# Fitting a minibinder to an aspartic protease

A phenylalanine on a β-strand is the most distinctive residue of this site on a Clan AA aspartic protease from the Patescibacteria group. Around it lie neighbouring strands, loops and a short helix.

Target sequence: MIHGAIYNSRPLIPLTIGWNSKTQEVTALVDTGFTGELKISLKDAVELGIETTHTELITLADENTVGMFAGLAQVSMEGAQKTMEVLISDGMPIIGVGLLKKFGYILTVNFPASLVSLKK

Starting binder, a helical protein of 93 residues: DSEVIRRINKMVKEHAEEVGNMSPRGGRLLWRLAQILYINEDDEEKLKKKVKEHLKTEEVKKLSKEDKKVFVLLLRSVGLNDIADEFAFLFIQ

Here is the predicted structure of the unmutated complex.
Amino acid sequence: MIHGAIYNSRPLIPLTIGWNSKTQEVTALVDTGFTGELKISLKDAVELGIETTHTELITLADENTVGMFAGLAQVSMEGAQKTMEVLISDGMPIIGVGLLKKFGYILTVNFPASLVSLKK
Amino acid sequence: DSEVIRRINKMVKEHAEEVGNMSPRGGRLLWRLAQILYINEDDEEKLKKKVKEHLKTEEVKKLSKEDKKVFVLLLRSVGLNDIADEFAFLFIQ
Repeated sequence: MIHGAIYNSRPLIPLTIGWNSKTQEVTALVDTGFTGELKISLKDAVELGIETTHTELITLADENTVGMFAGLAQVSMEGAQKTMEVLISDGMPIIGVGLLKKFGYILTVNFPASLVSLKK
Repeated sequence: DSEVIRRINKMVKEHAEEVGNMSPRGGRLLWRLAQILYINEDDEEKLKKKVKEHLKTEEVKKLSKEDKKVFVLLLRSVGLNDIADEFAFLFIQ
């Protein structure tokens, strides 16, 4: 089970991201409105040595589109390591529904208790 | 805080359709340019040398006109206007 916290009404969880021999431990926003897997900043992607595979157009909830670099990263959670599609855009790291499905996590967000957890 | 990172992010937001519609090879080569710009941001001579070396590769030269135009946008966004002009003149025909 992974334990996170709620800060400023946002559920946050810890994870390890990497590529090849470089790793970084980050605190990510869990965003159930993000259907993808992982989003990280351009700075983090360059420092990790992420290689992009393509660019994407992403349509946001307000129907605006944005272009993003896209590539692959390794994600480690509770000793399991999986390759994730990563989108590169500024802001804090975000994990989406795609990551939770790939690892098989049940997300629990308890706002009154300020608790967030991922459990299999 | 990296000014280069801020300008790259700004270019990508302002030209979202052009960036998002790049070929896969164009996107990978643009990303490599972005890496060169950030990694060498504090050494202008090395930065310009590595940028020119990347732009002269056969992989970049073989890109479509549309992909190469995005390279010009990135170069201008980070203030490399002379390099952008030369690249456009020589390789976007």

All structures here are computer models, and every effect on binding is predicted from them rather than measured. Each mutant is made from, and compared with, the best design so far, called the reference.

## 1. R28N+W31Y

Does R28N+W31Y enhance predicted affinity over the starting design?

No, it diminishes it. In binder helix 3, Asn28 hydrogen-bonds to the target backbone but loses arginine's packing against target Thr52 and Thr53. Tyr31 occupies much of tryptophan's pocket, among target Leu42, Val46, Phe69 and Ile88. Either smaller side chain could be responsible.

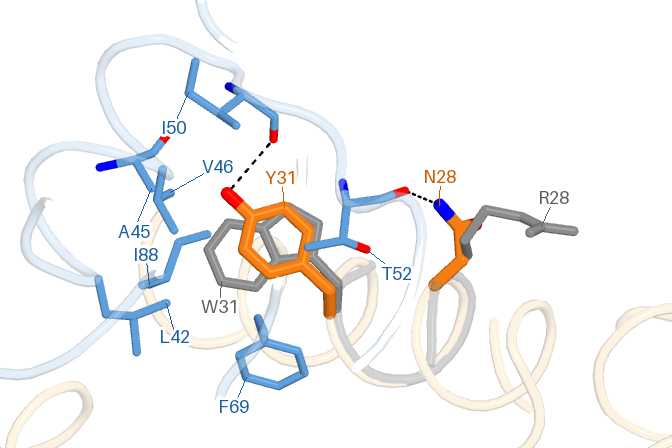
R28N+W31Y, with old side chains gray, new ones orange, and target residues, including Leu42, Thr52 and Phe69, blue. These views use one predicted model apiece and draw its polar contacts as dashes; the discussion ignores those that don't recur across predictions.

## 2. G27A

How does G27A affect predicted binding?

It impairs it. Gly27 in binder helix 3 only grazes the target. Alanine reaches target His54, while binder Arg28 loses its contact with target Thr52 and its hydrogen bond to the Thr53 backbone. Even a methyl group seems to disturb the fit.

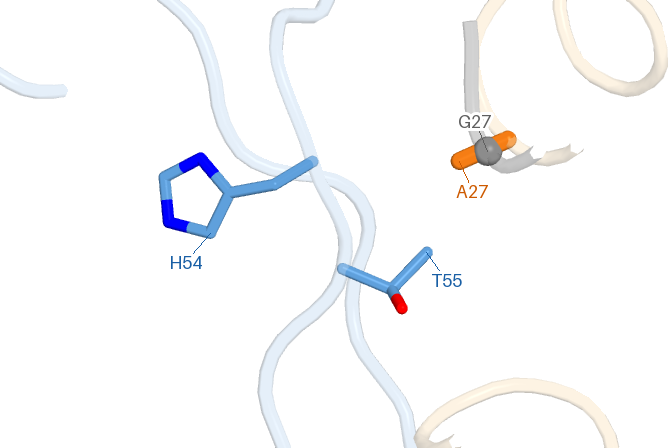
G27A beside target His54 and Thr55.

## 3. A16G

Should A16G be expected to bind better or worse than the reference?

Better, and it becomes the reference. Ala16 in binder helix 2 rests against target Val66, whereas glycine just brushes Leu57, Val66 and Gly67. Removing the methyl may let the helix settle more comfortably against these strands.

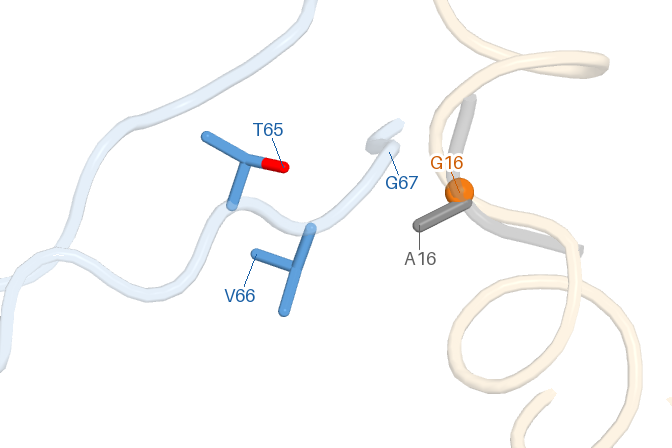
A16G beside target Thr65, Val66 and Gly67.

## 4. G16F

Does G16F raise predicted affinity?

No, it lowers it greatly. The ring presses against target Thr65 and Val66, where glycine makes little contact. More contact need not help: this spot probably lacks room for a side chain.

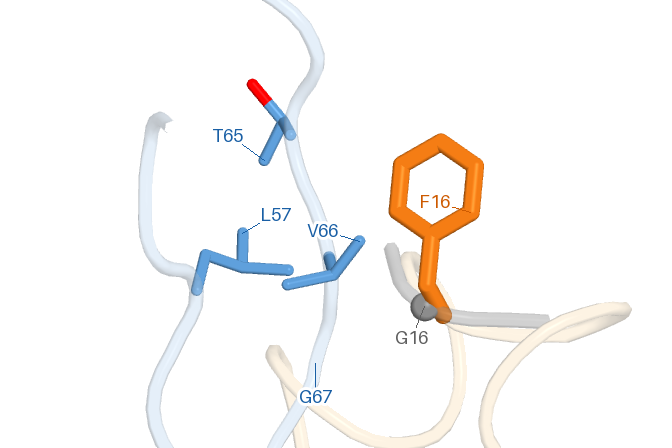
G16F with target Leu57, Thr65 and Val66.

## 5. Y38E

What does Y38E do to modelled binding?

It severely impairs it. Tyr38 in binder helix 3 lies against target Lys43 and Val46 and hydrogen-bonds to Glu47. The mutant cannot be placed reliably, so lost ring packing and repulsion from Glu47 are only possible explanations.

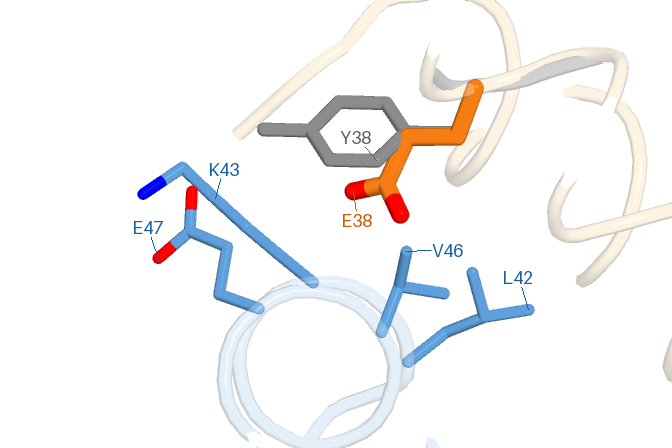
Y38E overlaid on the earlier design's pose, near target Lys43, Val46 and Glu47.

## 6. N9Y+D85N

Is N9Y+D85N predicted to bind better or worse?

Better, and both edits carry forward. In binder helix 1, Asn9 hardly reaches the target, but Tyr9 lies against target Leu42, Ser89 and Asp90 and hydrogen-bonds to the Leu42 backbone. Binder Val12 gains a backbone hydrogen bond with target Gly67, and binder Lys13 regains a starting salt bridge to target Asp90, though binder Tyr38 loses its hydrogen bond. Binder position 85 makes no lasting contact, so Tyr9 is the likelier contributor, but this mutant does not separate them.

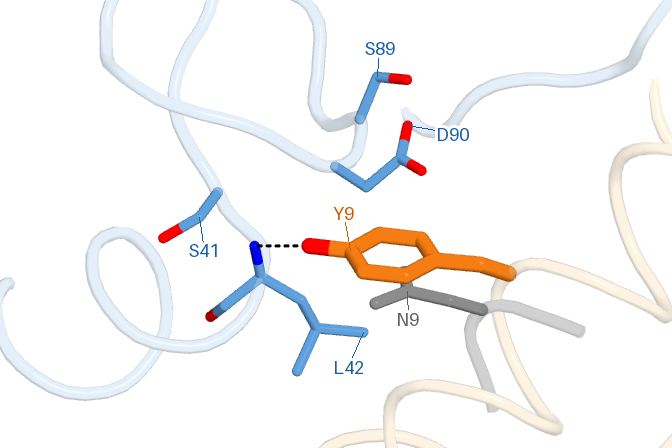
N9Y among target Leu42, Ser89 and Asp90.

## 7. Y9I+Y38R

Does Y9I+Y38R show enhanced computed affinity?

No, greatly diminished. Both binder tyrosines touch target Leu42 in the reference, and the mutant has no dependable modelled position. Losing the rings may undo that packing, but neither edit can be singled out.

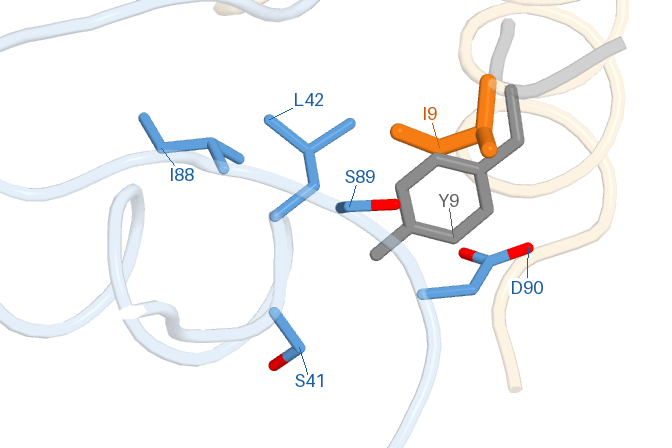
Y9I near target Leu42, Ile88, Ser89 and Asp90.

## 8. I5D

How does predicted binding respond to I5D?

It is essentially unchanged, and the reference keeps Ile5. This binder helix 1 residue touches target Leu42 and Lys43, while aspartate retains only Leu42. Binder Lys13 gains a hydrogen bond to target Ser89, perhaps offsetting the lost packing.

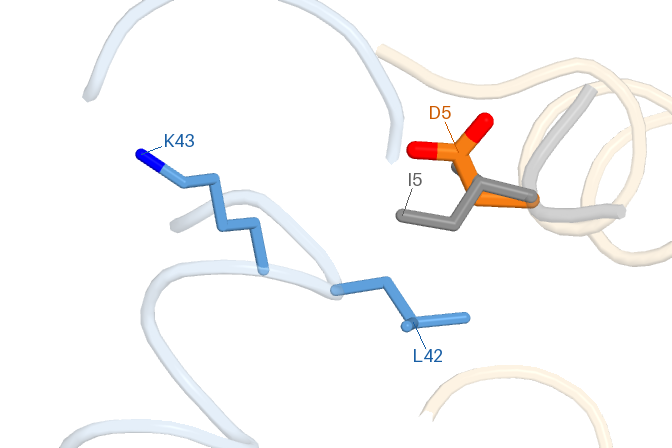
I5D beside target Leu42 and Lys43.

## 9. G16W+I39L

Would someone ordering G16W+I39L expect better or worse binding?

Far worse. Leu39 in binder helix 3 preserves isoleucine's contact with target Val46. Trp16 meets target Leu57, Thr65 and Val66, while binder Val12 loses its backbone hydrogen bond and Lys13 its salt bridge. Crowding at position 16 would agree with G16F, though I39L is untested alone.

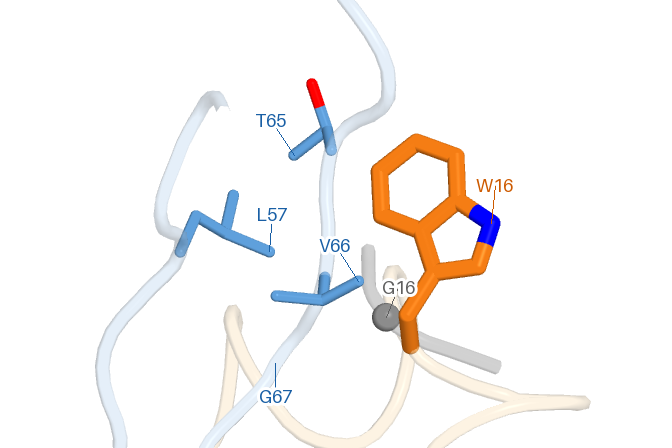
G16W with target Leu57, Thr65 and Val66.

## 10. Y9S

Does Y9S strengthen predicted binding?

No, it weakens it sharply. Serine hydrogen-bonds to target Asp90 but gives up tyrosine's packing and its bond to the Leu42 backbone. The backbone link from binder Val12 to target Gly67 also disappears. A small polar group apparently cannot replace the ring.

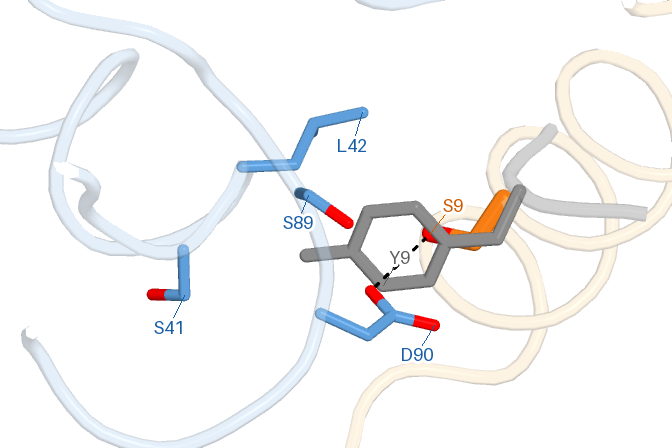
Y9S near target Leu42, Ser89 and Asp90.

## 11. V12M

What is the computed outcome of V12M?

Improved binding, making this the new reference. Met12 in binder helix 1 keeps valine's backbone hydrogen bond to target Gly67 and its packing against Gly67 and Phe69, and also reaches target Met68. The longer, flexible side chain plausibly covers the strand better, even though binder Lys13 loses its salt bridge.

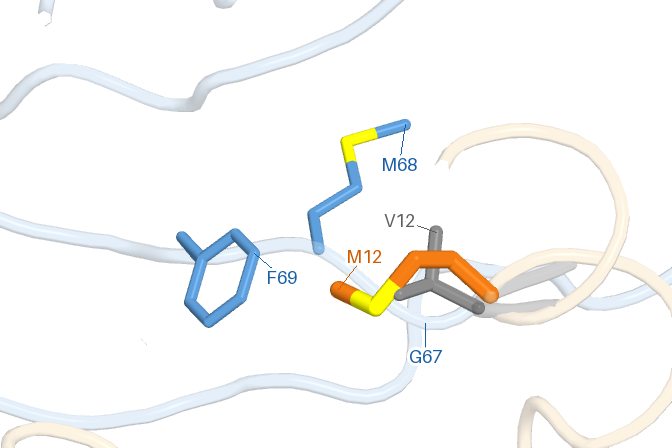
V12M along target Gly67, Met68 and Phe69.

## 12. A34S+Y38E

Is A34S+Y38E expected to bind better or worse than the reference?

Worse. In binder helix 3, Ser34 touches target Phe69 as alanine does. Glu38 keeps contact with target Leu42 but loses Lys43 and Val46. Reduced coverage of the target helix fits the earlier Y38E result, although serine may also matter.

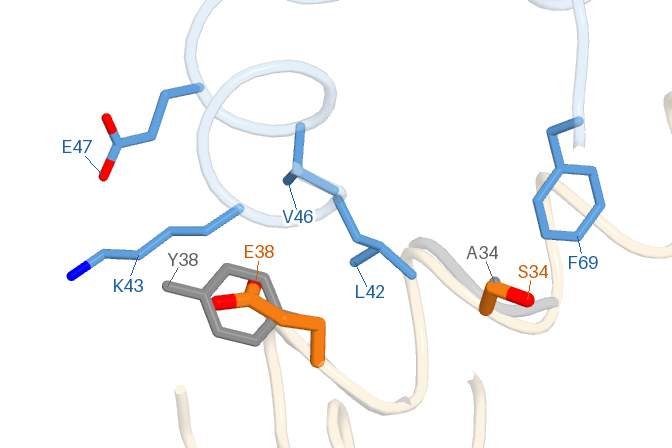
A34S+Y38E with target Leu42, Lys43, Val46 and Phe69.

## 13. W31K

Does W31K enhance modelled affinity?

No, it greatly diminishes it. Lysine retains tryptophan's hydrogen bond to the target Ile50 backbone and its contacts with Leu42, Thr52 and Phe69, but loses Ala45, Val46 and Ile88. A slender, charged chain is probably a poor filling for this largely hydrophobic pocket.

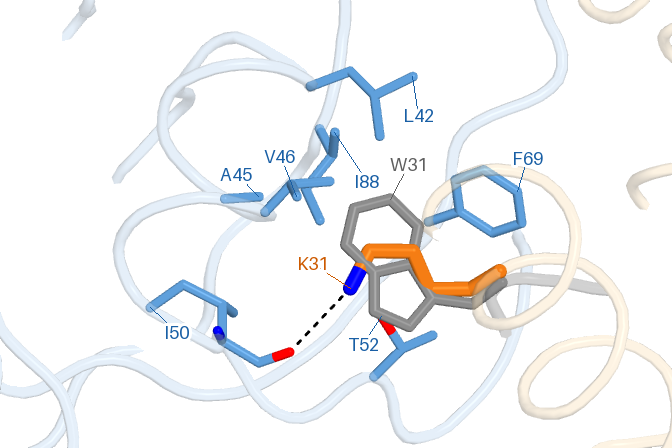
W31K among target Leu42, Val46, Ile50, Phe69 and Ile88.

## 14. G27P

What happens to predicted binding with G27P?

It is severely impaired. Binder Gly27 skims target Thr52, Thr55 and Phe69, and the mutant yields no trustworthy arrangement to compare. Proline adds bulk and lacks a backbone amide hydrogen, so it could crowd the target or distort helix 3.

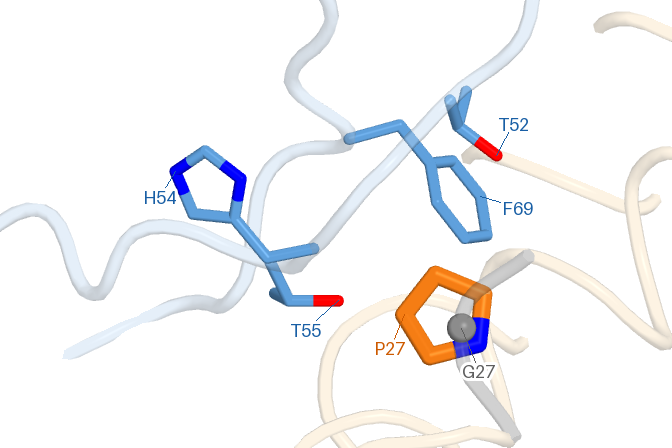
G27P near target Thr52, His54, Thr55 and Phe69.

## 15. G16V

Does G16V bind better or worse in the predictions?

Far worse. Valine contacts target Leu57, Thr65 and Val66, while binder Val19 loses touch with target Gly67. As with the other side chains tried here, it may keep helix 2 from lying as snugly as glycine allows.

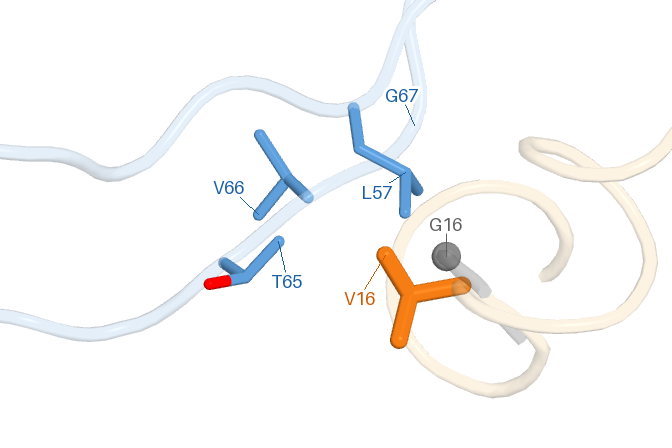
G16V beside target Leu57, Thr65 and Val66.

## 16. V19Q

Does V19Q increase computed affinity?

No, it reduces it steeply. Val19 in binder helix 2 nestles against target Thr55 and Gly67, and its backbone hydrogen-bonds to Thr55. Glutamine holds no stable contact, and binder Met12 and Lys13 lose packing too. The longer polar chain seems to unseat this part of the interface.

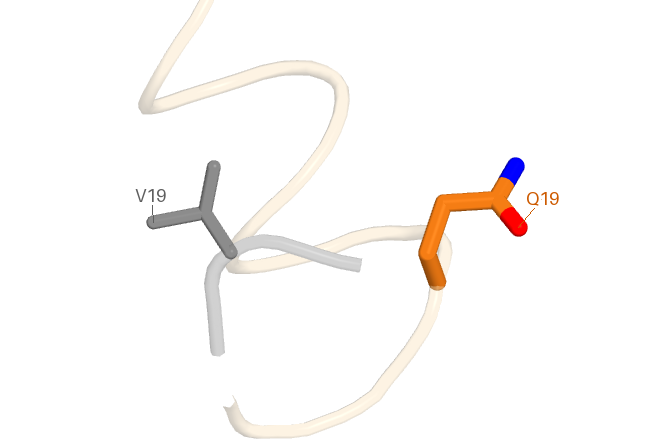
V19Q with the old binder overlaid on the new pose and no target residue near enough to draw.

## 17. M22F+Q35I

How does M22F+Q35I change modelled binding?

It impairs it greatly. Binder loop position 22 only grazes target Thr55 before and after, and position 35 in helix 3 stays marginal to target Val46. These contacts do not explain the drop. Binder Arg28 loses its Thr52 packing and Thr53 hydrogen bond on the target, suggesting an indirect effect of either edit or both.

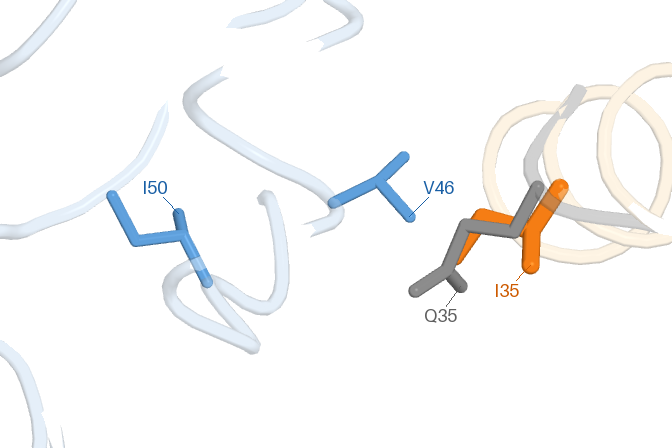
Q35I near target Val46 and Ile50.

## 18. Y9K

Should Y9K be expected to bind better or worse?

Far worse. Lysine forms a salt bridge with target Asp90 but abandons tyrosine's contacts with Leu42 and Ser89. Binder Asp1 also comes near the like-charged Asp90. The new ion pair appears to be worth less than the ring's packing and hydrogen bond.

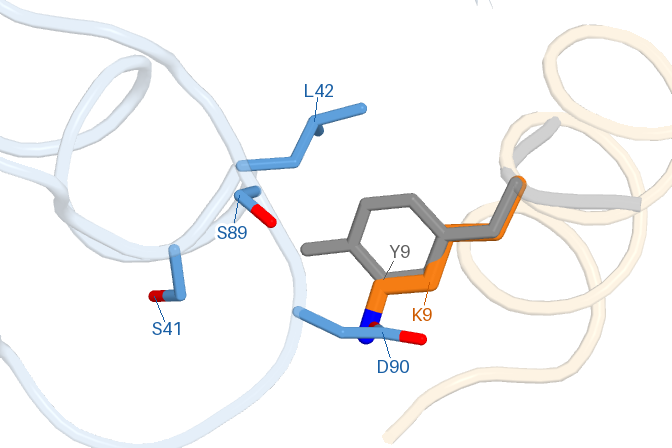
Y9K with target Leu42, Ser89 and Asp90.

## Which design comes out best?

The best is N9Y+V12M+A16G+D85N, the reference since mutant 11. It is predicted to bind far better than the start, with a confidently modelled interface.

Final sequence: DSEVIRRIYKMMKEHGEEVGNMSPRGGRLLWRLAQILYINEDDEEKLKKKVKEHLKTEEVKKLSKEDKKVFVLLLRSVGLNDIANEFAFLFIQ

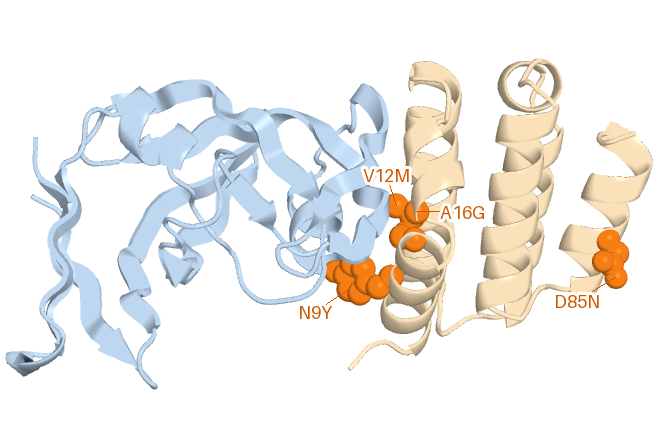
The final complex, with the target pale blue, the binder pale orange and side chains that differ from the start as orange spheres.

## What does this target want from a binder?

The predictions favor aromatic side chains around the target's short helix. Binder Trp31 fills the pocket lined by target Leu42, Val46, Phe69 and Ile88. Binder Tyr9 spans target Leu42, Ser89 and Asp90, and binder Tyr38 covers the helix itself. Trp31 and Tyr9 also hydrogen-bond to the target backbone.

Along the target's strands, the models prefer nonpolar binder side chains at Met12 and Val19, and glycine at positions 16 and 27, where every alternative tried fares worse. Binder Arg28 seems worth keeping, though it is never edited alone, while position 5 tolerates aspartate.

The predictions argue against adding bulk at either glycine, putting glutamine at position 19, or trading the aromatic rings for small polar or charged groups, even when these offer a new hydrogen bond or salt bridge.